Scientist: The target is a bacterial peptidase M15A, possibly just one domain of it: MFGFGKLDWSDYPNFSADEFACSHCGKNKIKKELLDKLQELRTYLDFSFVISSGYRCSEHPAEIKKNTSGTHTQGIAVDILCRGDKAYKIITNAGDYGFTGIGVKQKGNDRFIHLDIASLSNGKVRPTVWSY

The starting binder is a nanobody, numbered sequentially along its chain: QVQLQESGGGLVQAGGSLRLSCAASGSDVEYNMITWYRQAPGKQREWVATMRPGGIIYYASSVEGRFTLSRDNAKNTVYLQMNSLKPEDTAVYYCNLKNDNGNYWGQGTQVTVSS

This is the structural model for those sequences.
């Protein structure tokens, strides 16, 4: 779904709307503020970001049991498939680009970095780093 | 270079079954996120199912209980078993593979379900 009246995806040359769509319902409610920051970080680091998750609806299996709306459900989070030096560069630069939540999964086969722009207004204490 | 080859599409009557295959080269399917999408004529591309590298699988509600995603690491191939097919499952089915180096697509395979 292109955000024709809300998002202009031509502002994001390295991303397409499909990459951020919910893997449960297919809708994409990703926020412009997240995309703006993500594009700036991507441009600075100058390597491809492979998005494994963006928007997640409230019915998504990873979201369904939460007492409060998660950052993916609020459209302010992204998971990036990466490991090694790419993960290191993302982690060490994300804060300078306005990301306040950093989730680290760097063991096993499914390695990614979670980035979000949450604050107390989103129900999250930030800045913070956690591991999965 | 990662390459994906879908196969197994075809014409089937409603209630029938098909197994789609996505054979990969240039990357091991075990370490990749694999997603099936489908696109019917005149419609937006629709997410069908995803297998994360760790083996967790998600299905679209329209196919859950009827479709099963699996992989064979020795053949470097991912399968979409489609049972209890309906005319609304008619579409071109695309395999998508993601890893930390890129996002790769197959050419698609046609599935047609007749009533």
């Amino acid at each position: 779904m292109f955000g024709f009246g809300k998002l202009d995806w031509s502002d994001y040359p390295n991303f397409s709307a499909d990459e951020f769509a919910c893997s449960h319902c297919g809708k994409n409610k990703i926020k412009k503020e997240l995309l703006d920051k993500l594009q700036e970080l991507r441009t600075y680091l100058d390597f491809s970001f492979v998005i494994s998750s963006g928007y997640r609806c409230s019915e998504h299996p990873a979201e369904i049991k939460k007492n409060t709306s998660g950052t993916h459900t609020q459209g302010i989070a992204v998971d990036i498939l990466c490991r090694g030096d790419k993960a290191y560069k993302i982690i060490t630069n994300a804060g300078d680009y306005g990301f306040t939540g950093i989730g680290v999964k760097q063991k096993g086969n499914d390695r990614f970095i979670h980035l979000d722009i949450a604050s107390l207004s989103n129900g999250k204490v930030r800045p913070t780093v956690w591991s999965y | 270079q990662v390459q994906l080859q879908e196969s197994g599409g075809g014409l089937v009557q409603a209630g029938g079954s098909l197994r789609l295959s996505c054979a990969a080269s240039g990357s091991d399917v075990e370490y990749n996120m694999i997603t099936w999408y489908r696109q019917a004529p005149g419609k937006q591309r629709e997410w069908v199912a995803t297998m994360r590298p760790g083996g967790i699988i998600y299905y679209a509600s329209s196919v859950e209980g009827r479709f099963t995603l699996s992989r064979d690491n020795a053949k470097n191939t991912v399968y979409l078993q489609m049972n209890s097919l309906k005319p609304e499952d008619t579409a071109v089915y695309y395999c998508n593979l993601k890893n930390d180096n890129g996002n790769y697509w197959g050419q698609g395979t046609q599935v047609t379900v007749s009533s």

Where does it sit?

Colleague: Mostly on target loops, around S23, H24, V50 to S52, H60, P61, N109 and D110, and on helical D18 and K86. The nanobody uses all three CDRs plus its framework, where R45 forms a salt bridge with target D18 and W47 lies against S23 and H24. Every structure and effect on binding here is computed, not measured.

Scientist: In the binder's CDR3, D100 hydrogen-bonds through its backbone to target K86. Should D100F go into the affinity-maturation round?

Colleague: Yes, it is predicted to boost binding, and it becomes the running best. The ring nestles against target L81, C82, R83 and R111, though binder N101 loses its bond to K86 and Y58 slips off H60. Probably the leucine and the arginines' long stems offer a surface that aspartate leaves unused.

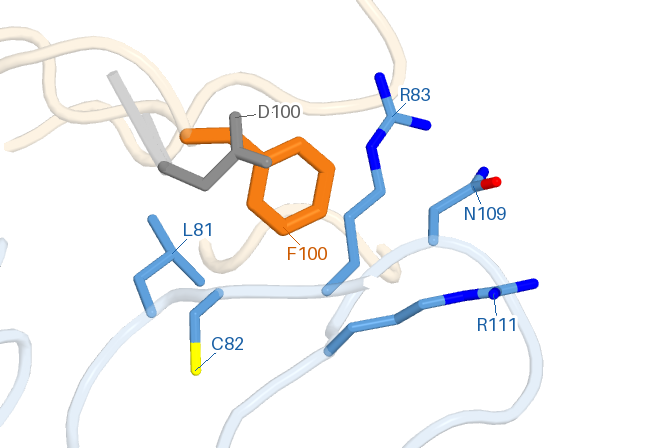
D100F beside target L81, C82, R83 and R111, with the old side chain gray, the new one orange and target residues blue. In every panel, a dashed line is a polar contact in that particular model; the text counts only contacts that most of the models share.

Scientist: R52, in CDR2, rests against target D110 and forms a salt bridge with it. Does R52K do anything to binding?

Colleague: Yes, it weakens predicted binding. Lysine keeps the salt bridge but loses the close fit against D110. Charge alone seems insufficient; arginine's broad, flat tip probably matters too.

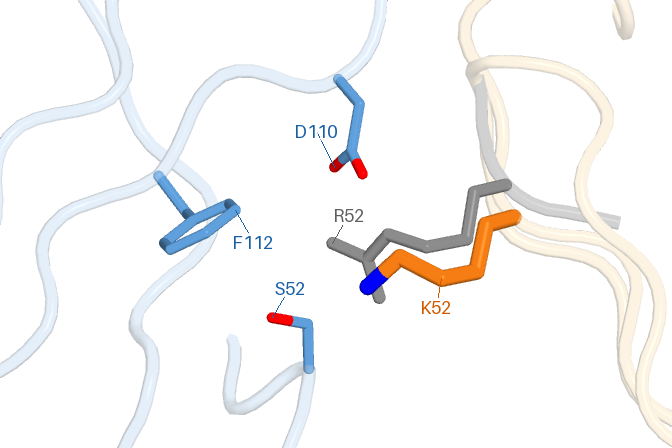
R52K with target S52, D110 and F112.

Scientist: Would R52L, at that same contact with D110, be a gain or a loss?

Colleague: A large predicted loss, with no reliable placement of the binder on the target. Leucine is shorter and uncharged, so it presumably leaves the acidic D110 without a partner.

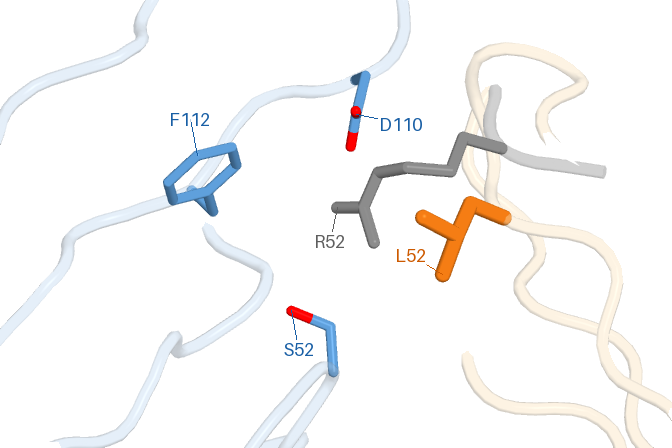
R52L with target S52, D110 and F112.

Scientist: CDR3's N99 only grazes target V50 and L81. Should N99L go forward?

Colleague: No, it is expected to undermine binding badly. Leucine still only grazes them, while the neighbouring F100 comes away from target L81 and C82. The change may disturb the loop that presents the ring.

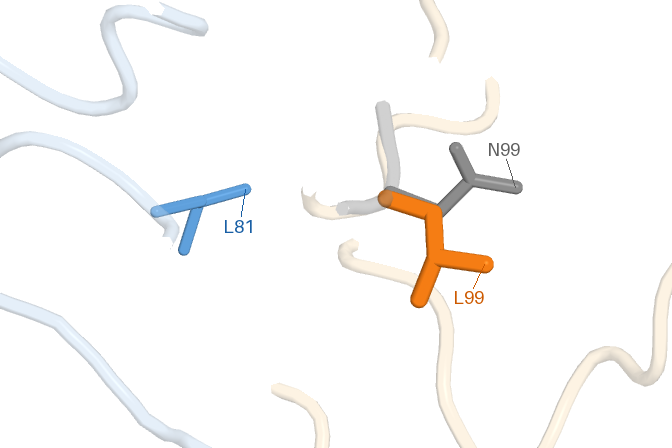
N99L near target L81.

Scientist: Binder F100 lies against target L81, C82, R83 and R111. Does F100M make any difference?

Colleague: Yes, modelled binding weakens. Methionine keeps R83 and reaches K86, but leaves L81, C82 and R111. A flexible chain apparently covers this patch less well than a flat ring.

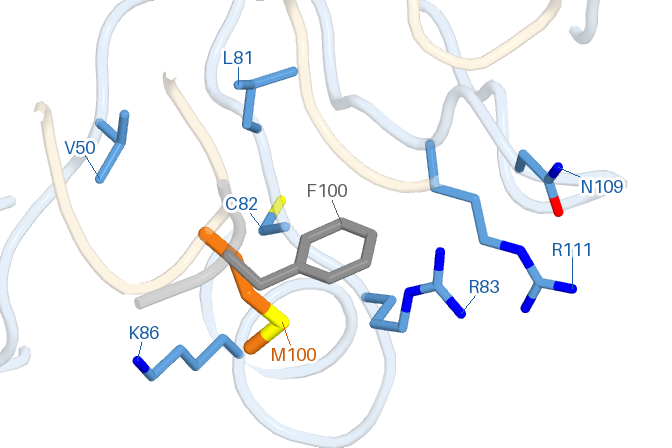
F100M among target L81, C82, R83, K86 and R111.

Scientist: K98, also in CDR3, touches target V50 and hydrogen-bonds to the backbone of I51. Is K98R a gain or a loss?

Colleague: A predicted gain, so the running best is now D100F/K98R. Arginine keeps both interactions. In the framework, Y37 now meets target D18 and bonds to its backbone, and W47 reaches target G26. The longer side chain may seat the whole binder more favorably.

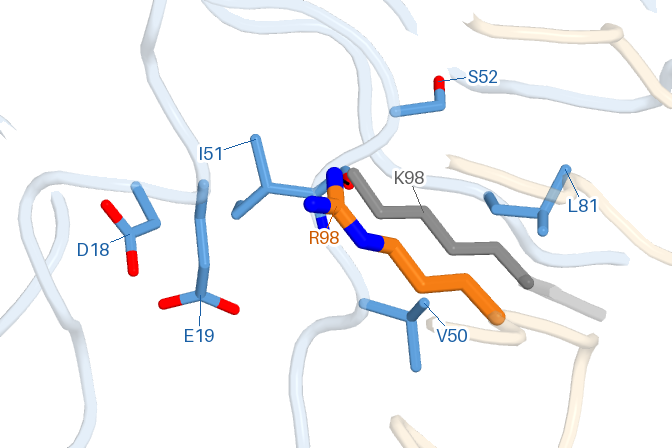
K98R with target D18, E19, V50 and I51.

Scientist: Back to binder N99, at the fringe of target V50 and L81. Should N99D go into the maturation round?

Colleague: It's optional; predicted binding is about the same, and the running best keeps asparagine. Aspartate makes the same faint contacts. Considering leucine's result, a small polar side chain seems to suit this position, charged or not.

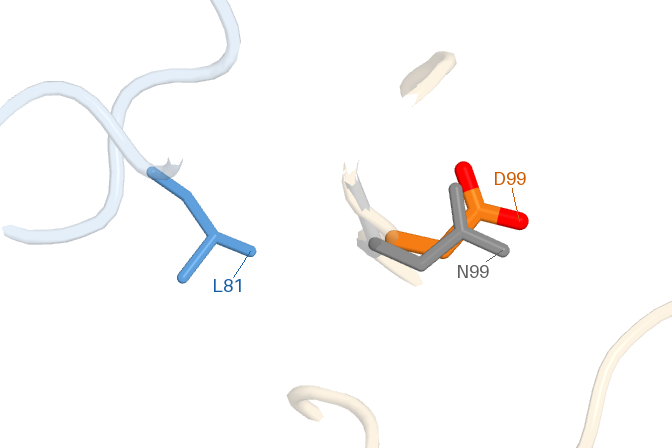
N99D near target L81.

Scientist: In the running best, F100 covers its patch and also bonds through its backbone to target K86. Does F100L affect binding?

Colleague: Yes, it sharply weakens it in the prediction. Leucine holds target L81, C82 and R83 but loses R111 and the K86 bond, and binder P53 leaves target N109. Being hydrophobic is apparently not enough without the ring's reach.

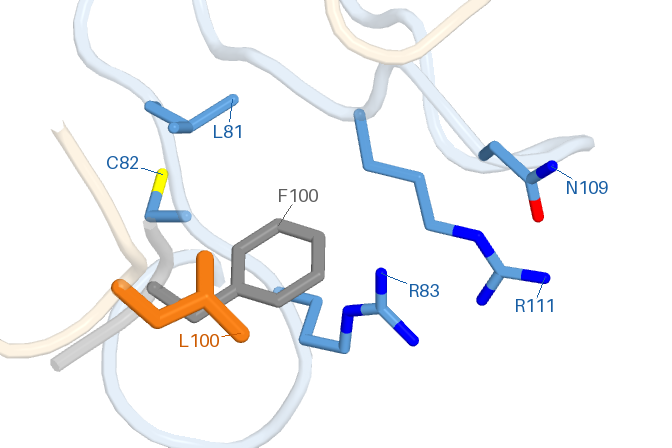
F100L with target L81, C82, R83, N109 and R111.

Scientist: Binder R98 touches target V50 and bonds to the I51 backbone. Would R98W be a gain or a loss?

Colleague: A heavy predicted loss, and the complex has no dependable arrangement. Lysine and arginine are both slender, flexible and positive. A rigid, bulky indole probably cannot reach that backbone in the same way.

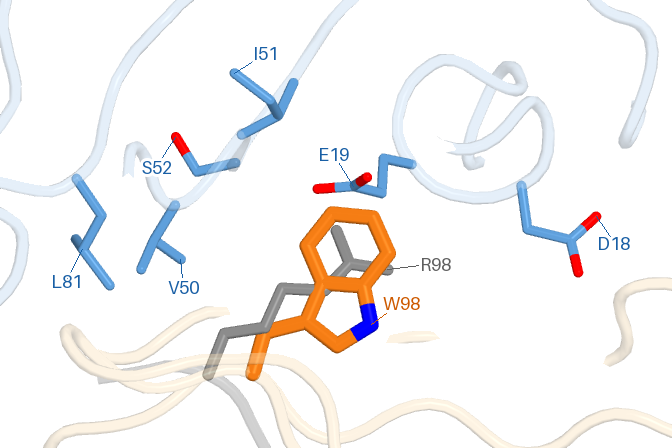
R98W with target D18, E19, V50 and I51.

Scientist: Y59, in CDR2, just brushes target H24. Is Y59Q worth taking forward?

Colleague: That's optional, since computed binding hardly moves, and tyrosine stays. Glutamine brushes H24 too, so this side chain likely contributes little to the interface.

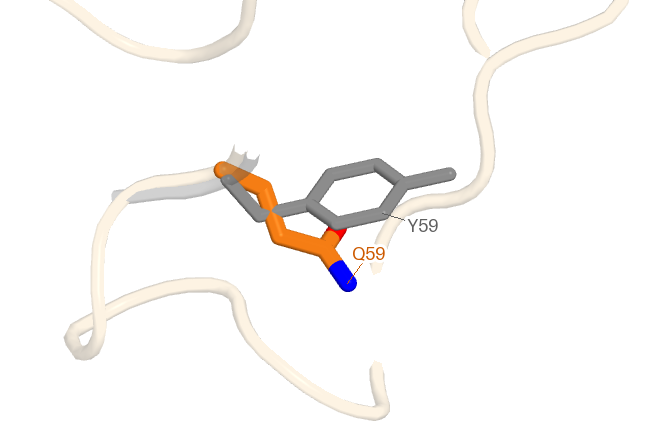
Y59Q, with no target residue close enough to be drawn.

Scientist: Besides its D110 salt bridge, binder R52 now hydrogen-bonds to the side chain and backbone of the target's S52. Does R52G do anything?

Colleague: Yes, predicted binding falls steeply, and no convincing bound arrangement emerges. Glycine has no side chain to bridge those two target loops, and it may also loosen CDR2.

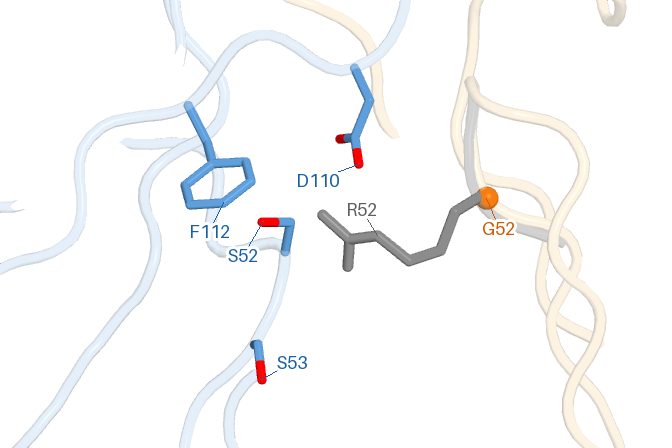
R52G with target S52, S53, D110 and F112.

Scientist: What about F100Q, where the binder's ring meets target L81, C82, R83 and R111? Gain or loss?

Colleague: A predicted loss. Glutamine bonds to the backbone of target R83 and keeps the K86 bond, and binder N101 bonds to K86 again. But the ring's packing is gone, and the added hydrogen bonds evidently don't replace it. Why leucine fares even worse is unclear from the contacts.

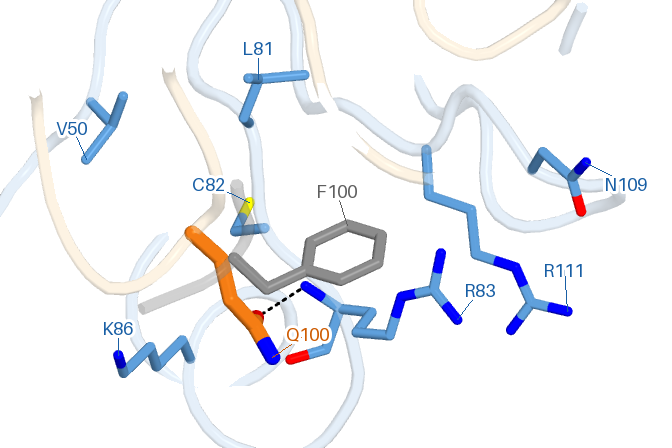
F100Q among target L81, C82, R83, K86 and R111.

Scientist: G54, in CDR2, makes only glancing contact with target D110. Should G54A go into the round?

Colleague: No, it is predicted to undermine binding. Alanine's contact is just as faint, so the contacts don't explain this. Glycine may permit a backbone turn that positions binder R52 and P53.

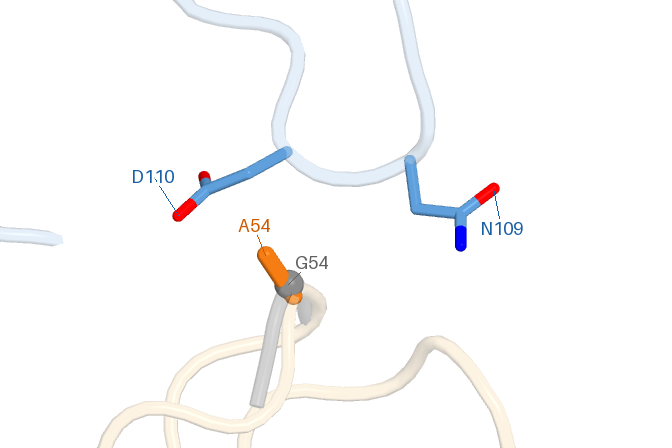
G54A near target N109 and D110.

Scientist: CDR3's N101 sits at the very edge of target V50 and K86. Does N101S do anything to binding?

Colleague: Yes, it strengthens predicted binding, making D100F/K98R/N101S the running best. Serine has no consistent contact with the target, so any benefit is presumably indirect. A smaller residue might help the loop carrying R98 and F100 settle.

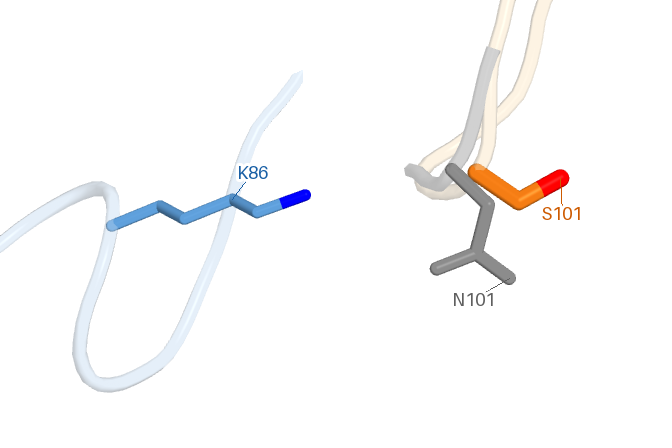
N101S near target K86.

Scientist: N103, further along CDR3, hydrogen-bonds to target E19. Would N103Q be a gain or a loss?

Colleague: Neither, by the prediction, so asparagine stays. Glutamine rests against E19 without that bond, and binder R98 loses a bond it makes to the E19 backbone in the running best. Those bonds seem dispensable, or else the new packing offsets them.

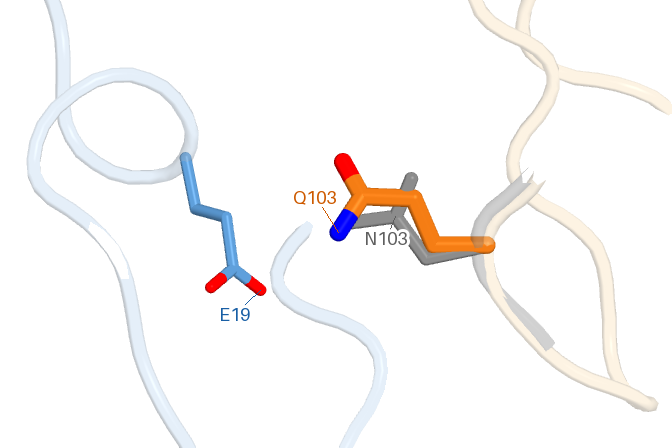
N103Q beside target E19.

Scientist: Y31, in CDR1, leans on target N109. Should Y31F go forward?

Colleague: It's optional; expected binding is essentially unchanged, and tyrosine is kept. Phenylalanine leans on N109 too, suggesting the hydroxyl is unnecessary. Binder R98 again loses its E19 bond with no apparent cost.

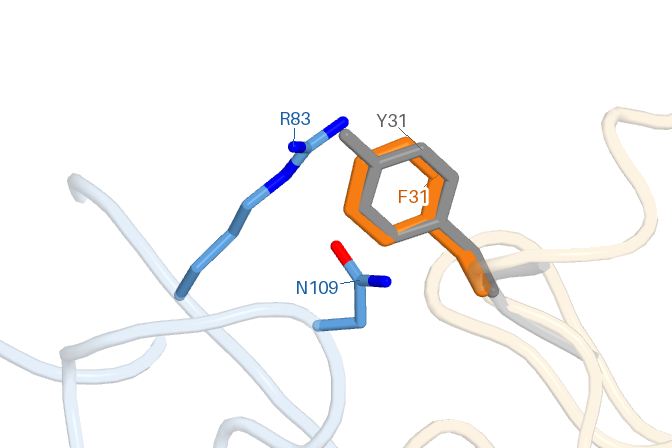
Y31F with target R83 and N109.

Scientist: Binder R52 links target S52 and D110. Does R52H alter binding?

Colleague: Yes, it greatly weakens it in the model. Histidine scarcely reaches either residue, and the hydrogen bonds and salt bridge disappear. It is shorter and usually uncharged, which fits the inference that this position needs both length and positive charge.

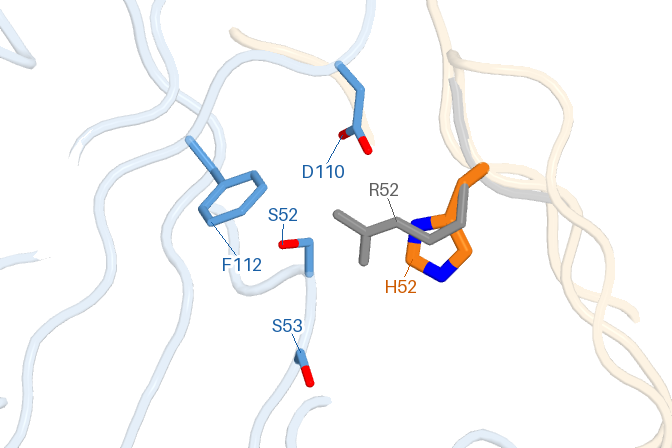
R52H with target S52, S53, D110 and F112.

Scientist: Y58, in CDR2, lies across target S23, H60 and P61. Is Y58V a gain or a loss?

Colleague: A large predicted loss. Valine keeps P61 and picks up H24 but gives up S23 and H60, while binder Y37 loses its packing against target D18. A small branched side chain probably cannot span these loops as the aromatic ring does.

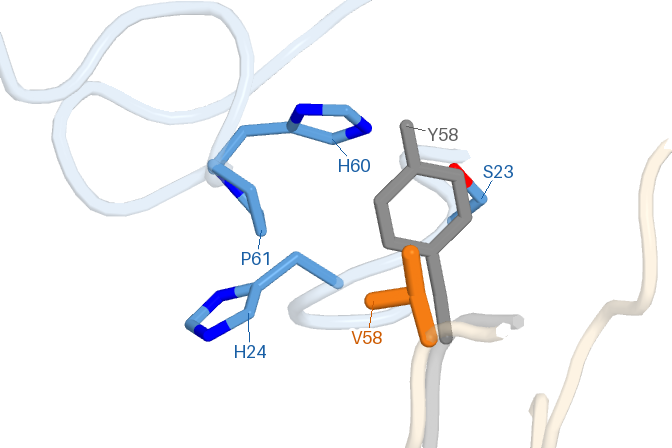
Y58V with target S23, H24, H60 and P61.

Scientist: So which design comes out best overall?

Colleague: D100F/K98R/N101S, which has a confidently modelled interface and is predicted to bind far better than the start: QVQLQESGGGLVQAGGSLRLSCAASGSDVEYNMITWYRQAPGKQREWVATMRPGGIIYYASSVEGRFTLSRDNAKNTVYLQMNSLKPEDTAVYYCNLRNFSGNYWGQGTQVTVSS

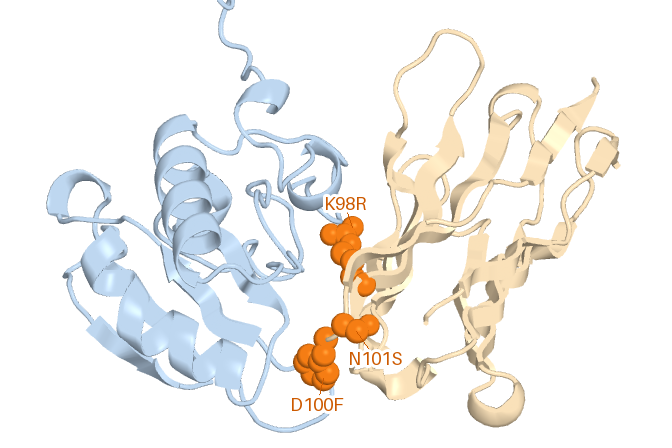
The whole final complex, with the target pale blue, the binder pale orange and the side chains changed by D100F/K98R/N101S as orange spheres.

Scientist: What does this target want from a binder?

Colleague: The predictions favor arginine at binder position 52 to bridge target S52 and D110, and arginine at 98 to reach V50 and the I51 backbone. They favor aromatic rings on the broader surfaces: phenylalanine at 100 against target L81, C82, R83 and R111, and tyrosine at 58 across S23, H60 and P61. Framework Y37, R45 and W47 cover the target's stretch from D18 to G26, though no variant tests them.

Beside the main contacts, the predictions favor small residues in the binder: glycine at 54, asparagine or aspartate at 99, and serine at 101. Positions 31, 59 and 103 tolerate the replacements tried. They argue against shortening or neutralizing R52, trading the ring at 58 or 100 for a non-aromatic side chain, and putting tryptophan at 98 or leucine at 99.